Single changes to a nanobody against peptidyl-tRNA hydrolase

The starting design was a 124-residue nanobody set against a bilaterian peptidyl-tRNA hydrolase. Every structure and binding outcome here came from computation, with no experimental measurement behind it.

Target sequence: MSTNTIVQYILLRTDLLKEMGWSIGSVVAQACHASTAVLHLYKDDETTMKYLDDMDNMHKVVLEVPNEDSLKKVAEKLKENFISHKLWIEQPENIPTCIALKPYPKDEVKKFVGKYKLLKLQMNGD

Starting nanobody: QVQLVESGGGLVQAGGSLRLSCAASRRGYKILGMAWFRQAPGKEREFVAKIDLQIDELTYGDSVKGRFTISRDNAEYLVYLQMDSLKPEDTAVYYCAANARQTRVELAITKIYWGQGTQVTVSS

Predicted complex (target, then binder):
Amino acid sequence: MSTNTIVQYILLRTDLLKEMGWSIGSVVAQACHASTAVLHLYKDDETTMKYLDDMDNMHKVVLEVPNEDSLKKVAEKLKENFISHKLWIEQPENIPTCIALKPYPKDEVKKFVGKYKLLKLQMNGD
Amino acid sequence: QVQLVESGGGLVQAGGSLRLSCAASRRGYKILGMAWFRQAPGKEREFVAKIDLQIDELTYGDSVKGRFTISRDNAEYLVYLQMDSLKPEDTAVYYCAANARQTRVELAITKIYWGQGTQVTVSS
Repeated sequence: MSTNTIVQYILLRTDLLKEMGWSIGSVVAQACHASTAVLHLYKDDETTMKYLDDMDNMHKVVLEVPNEDSLKKVAEKLKENFISHKLWIEQPENIPTCIALKPYPKDEVKKFVGKYKLLKLQMNGD
Repeated sequence: QVQLVESGGGLVQAGGSLRLSCAASRRGYKILGMAWFRQAPGKEREFVAKIDLQIDELTYGDSVKGRFTISRDNAEYLVYLQMDSLKPEDTAVYYCAANARQTRVELAITKIYWGQGTQVTVSS
């Protein structure tokens, strides 16, 4: 049996909370928007269907990016490499906040997301 | 296994138009997307345009937005790049690329396949 786990990677701007004063709920909603949108867009994709068929065991990994410019650079790299994703543009501010990838086998996308750290939105310590 | 054949390149005057074509042969593969890239001498390869064949989404590089149009023939894996309002800066070798996976392998890895390229030269 292959151990190539299907994972959904999400990249979320940390400056929304740390610098722009967004509530934690608003920041979490960005990941929800992006994830819902990309799953709907690619609902007929084979790996999306397999990911959703095993609903109780869905794996998501939320990674942090520091700002808008970093997020846009990731989006450009994903686009140029045929990596299916959604860049969420939040209204009314009209700013990009989050990228959600389509579910992928982990090894297929590791080189595009592996340099980013797990999201830690903590005020004090761990 | 996935072979891409570009055509339609050539010499054209600034302000003119060209239409590039790319035909994909793909026994045993499903093509998920097709794109055009270009490379001018001494420069890095640049993204030009992409069509996501799963959701019919079109994407363009900033330098070509409004001037270039990517499209496809629904009956075949045949993709076109219509290039209008051409500038000398558009001179490059244009490469077709396809994102594909094997059809009979569970969770097959998706790979990018490249054509040999077609020269576009825009003179002033």

Numbering runs sequentially along each chain, without an antibody scheme. Side chains from all three nanobody CDRs surrounded the target's Phe82, in a loop just past a helix. CDR2 also lay against target Tyr42 and Lys79, while CDR3 reached target Ile6, Glu46, Lys50 and Glu108.

The first variant was K50Q. The nanobody's Lys50, in CDR2, hydrogen-bonded to the backbone of target Lys79 and rested on Phe82. With K50Q, predicted affinity stayed about where it was. Glutamine kept both interactions, suggesting that the charge was dispensable, and the change was not retained.

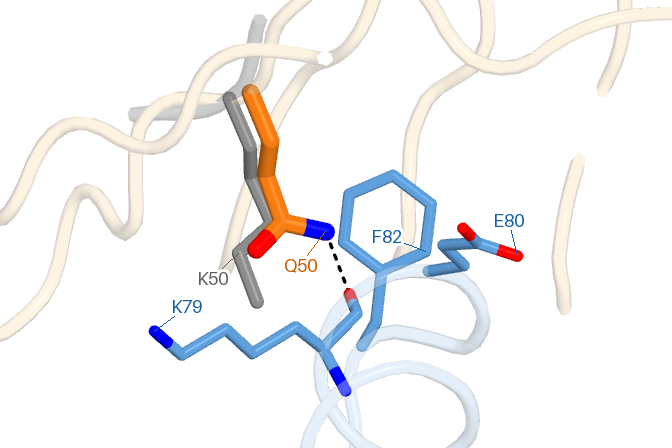
K50Q beside target Lys79, Glu80 and Phe82, with the old side chain gray, the new one orange and target residues blue. Throughout, dashed lines are the polar contacts of just the one model drawn; some don't hold up in repeat predictions, and the text doesn't count them.

A35I enlarged a CDR1 alanine that touched target Phe82. The change hurt modelled binding. Isoleucine reached target Glu80 as well, but the nanobody's Lys50 lost its contact with Phe82, so the added bulk probably crowded the space around the ring.

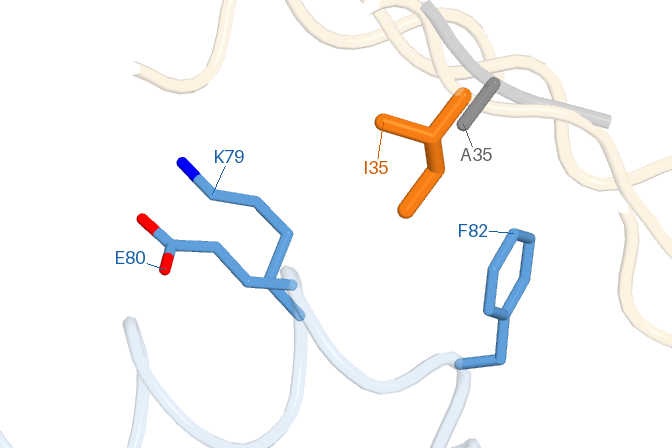
A35I with target Lys79, Glu80 and Phe82.

T59L replaced a CDR2 threonine lying against target Lys79. Relative to the parent sequence, it was predicted to be detrimental. Leucine still touched Lys79, and nanobody Ile55 picked up target Leu41, so the contacts did not explain the decline.

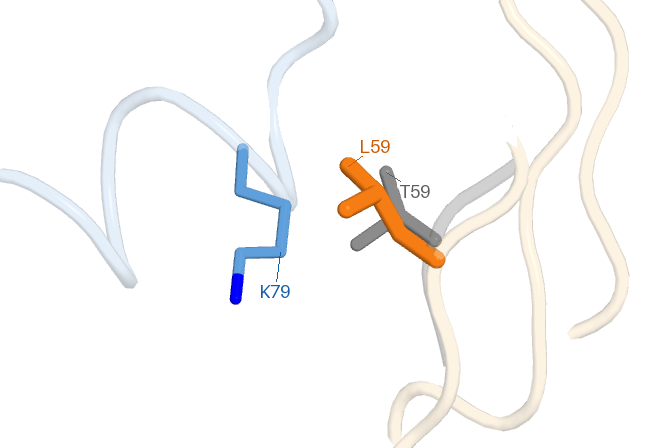
T59L with target Lys79.

A98D altered a CDR3 alanine that had no consistent contact with the target. In its presence, computed binding appeared greatly diminished, and the nanobody could not be placed reliably. A charge at the base of CDR3 may have disturbed the support for its neighbors, Ala97 and Asn99, which both touched target Phe82.

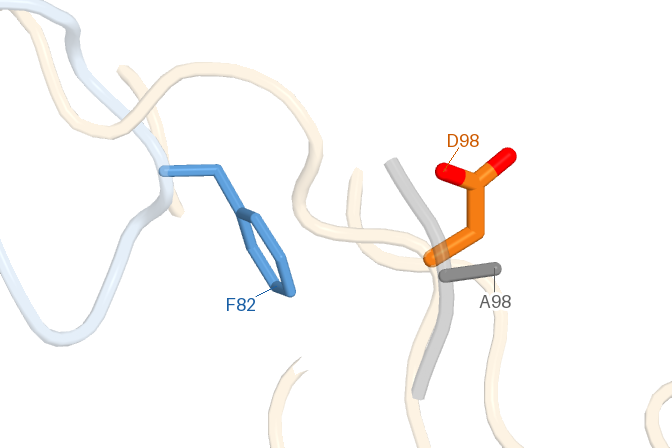
A98D overlaid on the parent's pose, near target Phe82.

I112H changed a CDR3 isoleucine that nestled against target Asn81 and Phe82. With I112H, predicted affinity fell sharply. No dependable binding arrangement emerged, perhaps because a polar, flat imidazole was a poor substitute for aliphatic carbon beside Phe82.

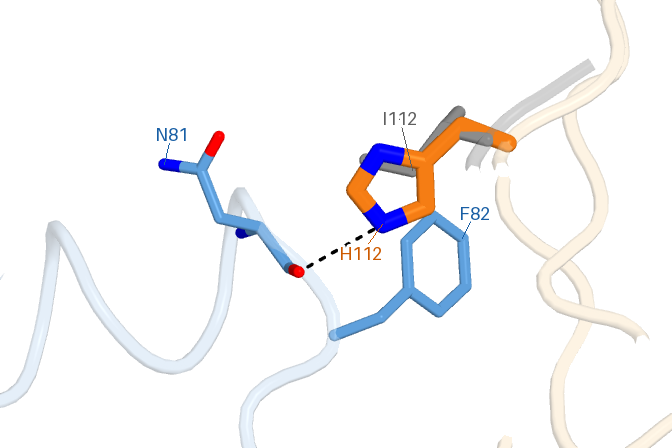
I112H with target Asn81 and Phe82.

Q54S shortened a CDR2 glutamine that leaned on target Tyr42 and hydrogen-bonded to Asp45. When evaluated, it weakened modelled binding. Serine still met Tyr42 but lost the bond to Asp45, presumably for lack of reach.

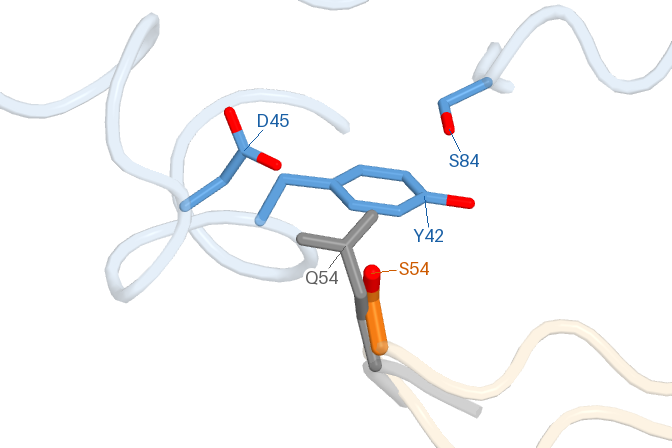
Q54S with target Tyr42, Asp45 and Ser84.

R101L removed a CDR3 arginine that formed a salt bridge with target Glu46, while also sitting near the positive Lys102. The change was predicted to be highly detrimental, leaving the nanobody's position uncertain. Pairing with the acidic patch probably mattered more than any repulsion from Lys102.

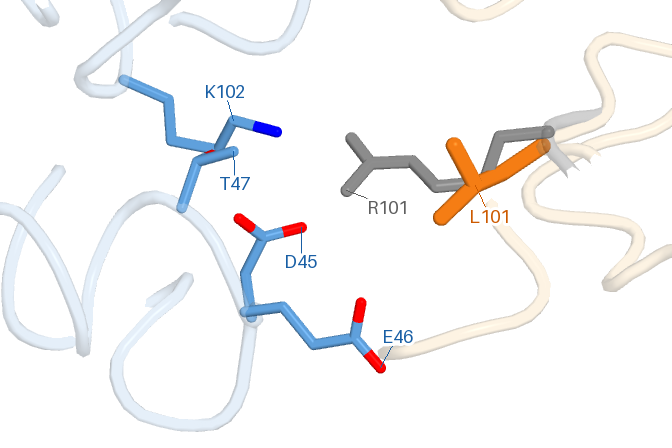
R101L overlaid on the parent's pose, near target Asp45, Glu46, Thr47 and Lys102.

K50R returned to the nanobody lysine that met the target's Lys79 backbone and Phe82. With arginine there, computed binding appeared diminished. It kept those interactions and added packing against Lys79. Elsewhere, nanobody Asn99 gained a hydrogen bond to the Phe82 backbone, while Thr110 lost its backbone bond to target Glu108. The bulky charged group may have fitted poorly.

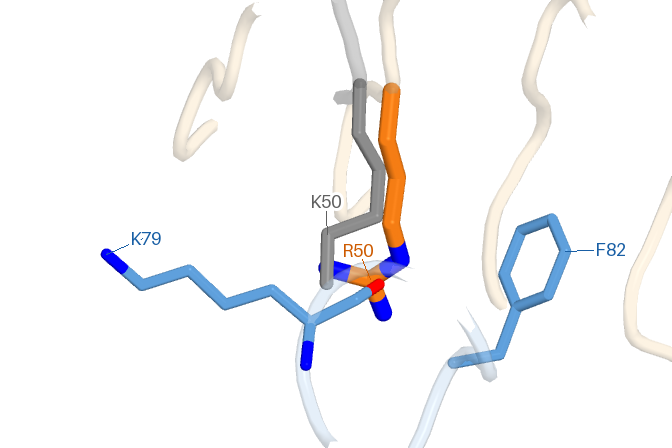
K50R with target Lys79 and Phe82.

T110S trimmed a methyl group from a CDR3 threonine that hydrogen-bonded to target Glu108 through both backbone and side chain. Predicted affinity rose, and this variant became the parent sequence. Serine showed only the side-chain bond in this model, so the contacts offered no clear reason for the gain.

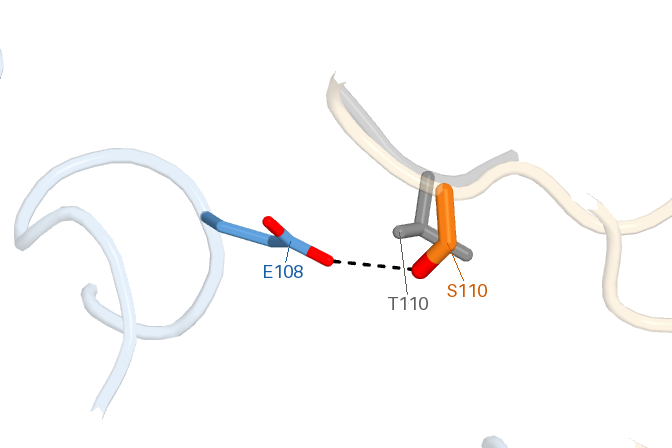
T110S with target Glu108.

I55V shortened a CDR2 isoleucine that, in the new parent, lay on target Leu41 and Tyr42. The change hurt modelled binding. Valine touched only Tyr42, and probably covered this hydrophobic helix surface less fully.

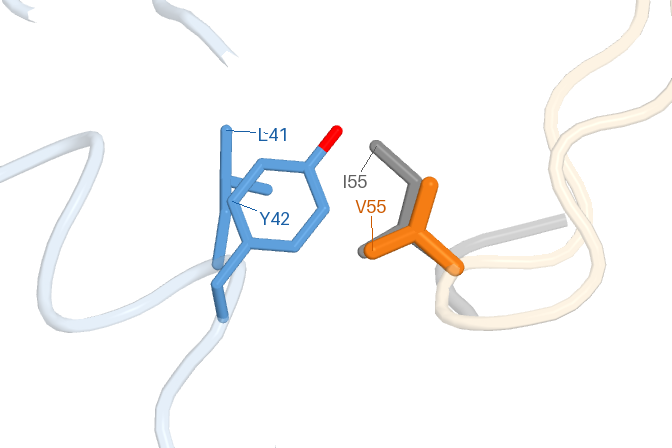
I55V with target Leu41 and Tyr42.

K50I put a branched hydrocarbon in place of the nanobody lysine that bonded to the target's Lys79 backbone and touched Phe82. It was predicted to be beneficial and was carried forward alongside T110S. Isoleucine gave up the hydrogen bond and packed against both residues. Nanobody Glu57 gained a salt bridge to Lys79, and Asp52 settled against target Tyr42. Since glutamine had made little difference and arginine had done worse, compact nonpolar packing was a likelier explanation than charge removal alone.

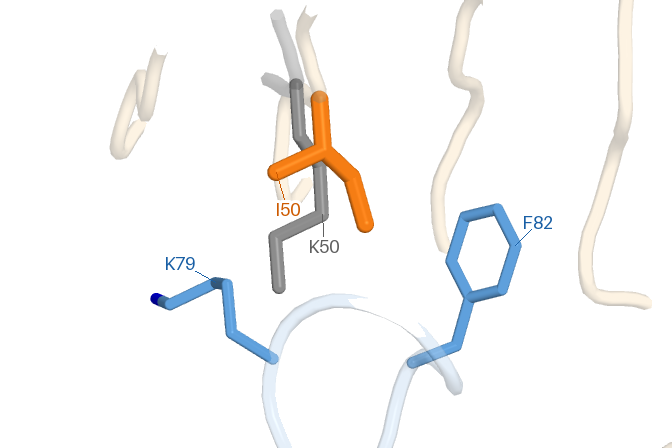
K50I with target Lys79 and Phe82.

L107W enlarged a CDR3 leucine resting on the target's Ile6 and Lys50. In its presence, computed binding appeared reduced. Tryptophan touched the same residues, so its large ring found no new partner and may have been harder to accommodate.

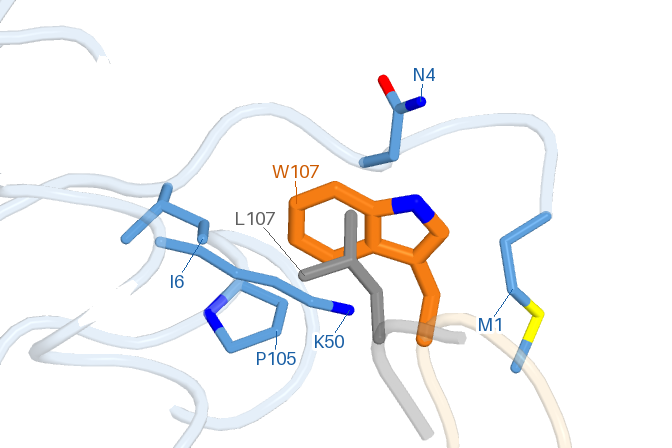
L107W with target Met1, Asn4, Ile6, Lys50 and Pro105.

A35L again changed the CDR1 alanine next to target Phe82. With A35L, predicted affinity dropped steeply. Leucine touched the ring, but nanobody Ala97 no longer did. As with isoleucine, a larger residue here seemed to gain its place at a neighbor's expense.

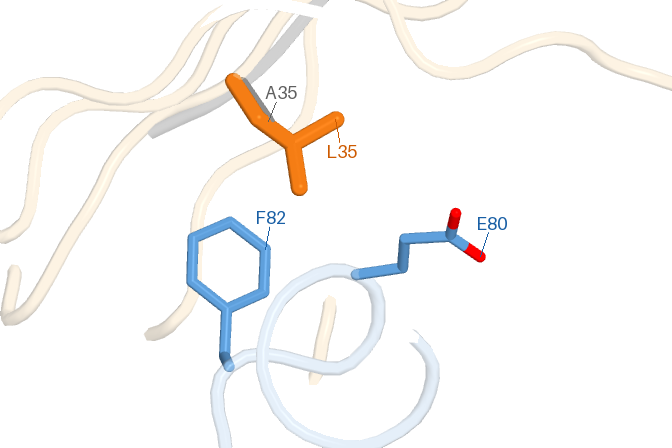
A35L with target Glu80 and Phe82.

I55L moved the branch point of the nanobody side chain covering target Leu41 and Tyr42. On evaluation, it badly hurt modelled binding. Leucine kept both contacts, though nanobody Asp52 stopped packing against Tyr42. The patch was probably sensitive to shape as well as hydrophobicity.

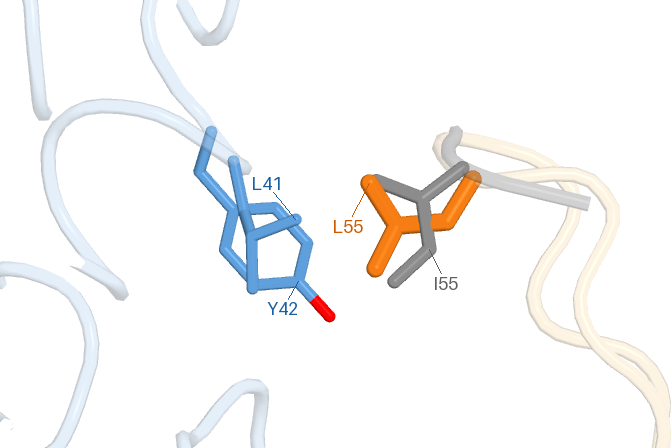
I55L with target Leu41 and Tyr42.

N99D gave a negative charge to the CDR3 asparagine bordering target Phe82. It was predicted to be roughly neutral, and the parent sequence was kept. Aspartate, nearly the same size, preserved the contact, suggesting that the amide itself was not essential.

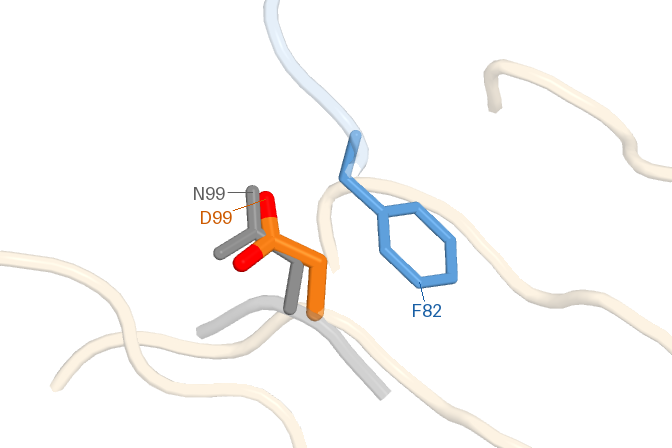
N99D with target Phe82.

I55V was then tried in the parent carrying K50I, where nanobody Ile55 still covered target Leu41 and Tyr42. Computed binding again appeared diminished. This time valine retained both contacts, and nanobody Leu107 gained target Thr47. Losing Leu41 therefore could not explain both valine results, and a looser fit seemed more plausible.

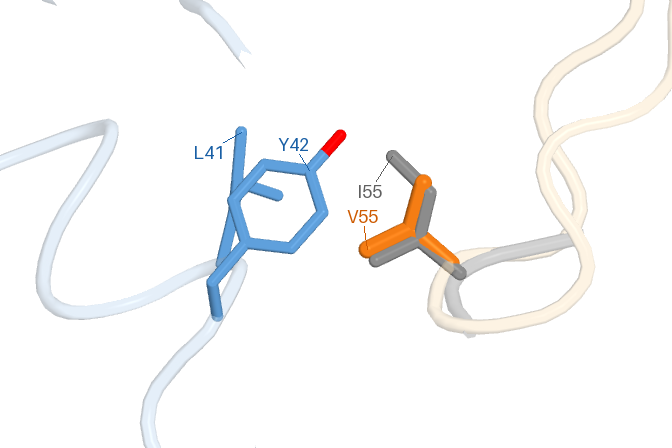
I55V in the K50I background, with target Leu41 and Tyr42.

I109F placed an aromatic ring at a CDR3 position that had touched only target Glu108. With I109F, predicted affinity rose, and the variant became the parent sequence. Phenylalanine spread across target Asn4, Pro105, Asp107 and Glu108, while nanobody Leu107 reached Thr47. The ring probably covered surface that isoleucine had left open, including the proline, a common partner for aromatics.

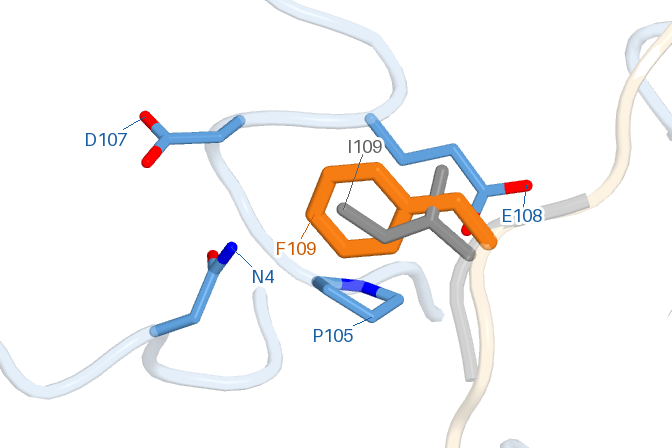
I109F with target Asn4, Pro105, Asp107 and Glu108.

F109L exchanged that ring, with its contacts to target Asn4, Pro105, Asp107 and Glu108, for leucine. The change weakened modelled binding. Leucine held only Pro105 and Glu108, and nanobody Leu107 lost target Thr47, supporting the idea that the ring's breadth mattered.

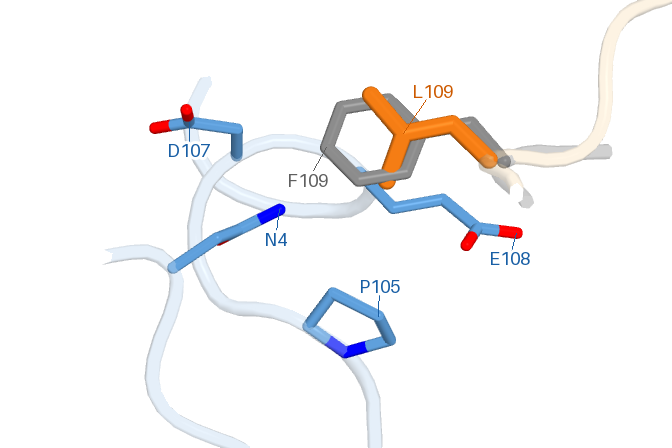
F109L with target Asn4, Pro105, Asp107 and Glu108.

The best design combined K50I, I109F and T110S. It was predicted to bind far better than the start, with a confidently modelled interface. In that model, nanobody Ser110 had both its backbone and side-chain bonds to target Glu108, and nanobody Arg101 paired with Asp45 instead of Glu46.

Final nanobody: QVQLVESGGGLVQAGGSLRLSCAASRRGYKILGMAWFRQAPGKEREFVAIIDLQIDELTYGDSVKGRFTISRDNAEYLVYLQMDSLKPEDTAVYYCAANARQTRVELAFSKIYWGQGTQVTVSS

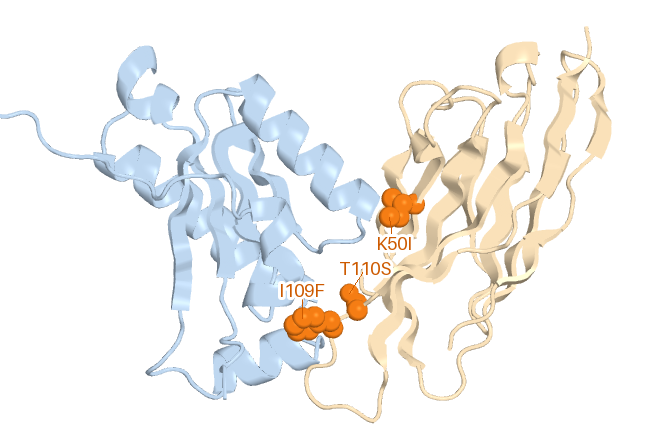
The final complex, with the target pale blue, the nanobody pale orange and side chains that differ from the start as orange spheres.

For this target, the predictions favored a snug, largely nonpolar pocket around Phe82, with a small alanine at nanobody position 35 and isoleucines at 50 and 112, while 99 accepted asparagine or aspartate. On the target's Leu41 and Tyr42, they favored isoleucine at 55 over either valine or leucine. The acidic Asp45 and Glu46 were best met by a long hydrogen-bonding glutamine at 54 and a positive arginine at 101. Near target Pro105 and Glu108, the preference was for an aromatic ring at 109 and a small hydroxyl side chain at 110.

The predictions argued against extra bulk at nanobody positions 35, 59 and 107, arginine at 50, histidine at 112 and aspartate at 98, even though Ala98 made no steady contact with the target. Added size paid off in the models where it reached fresh target surface without displacing a neighbor.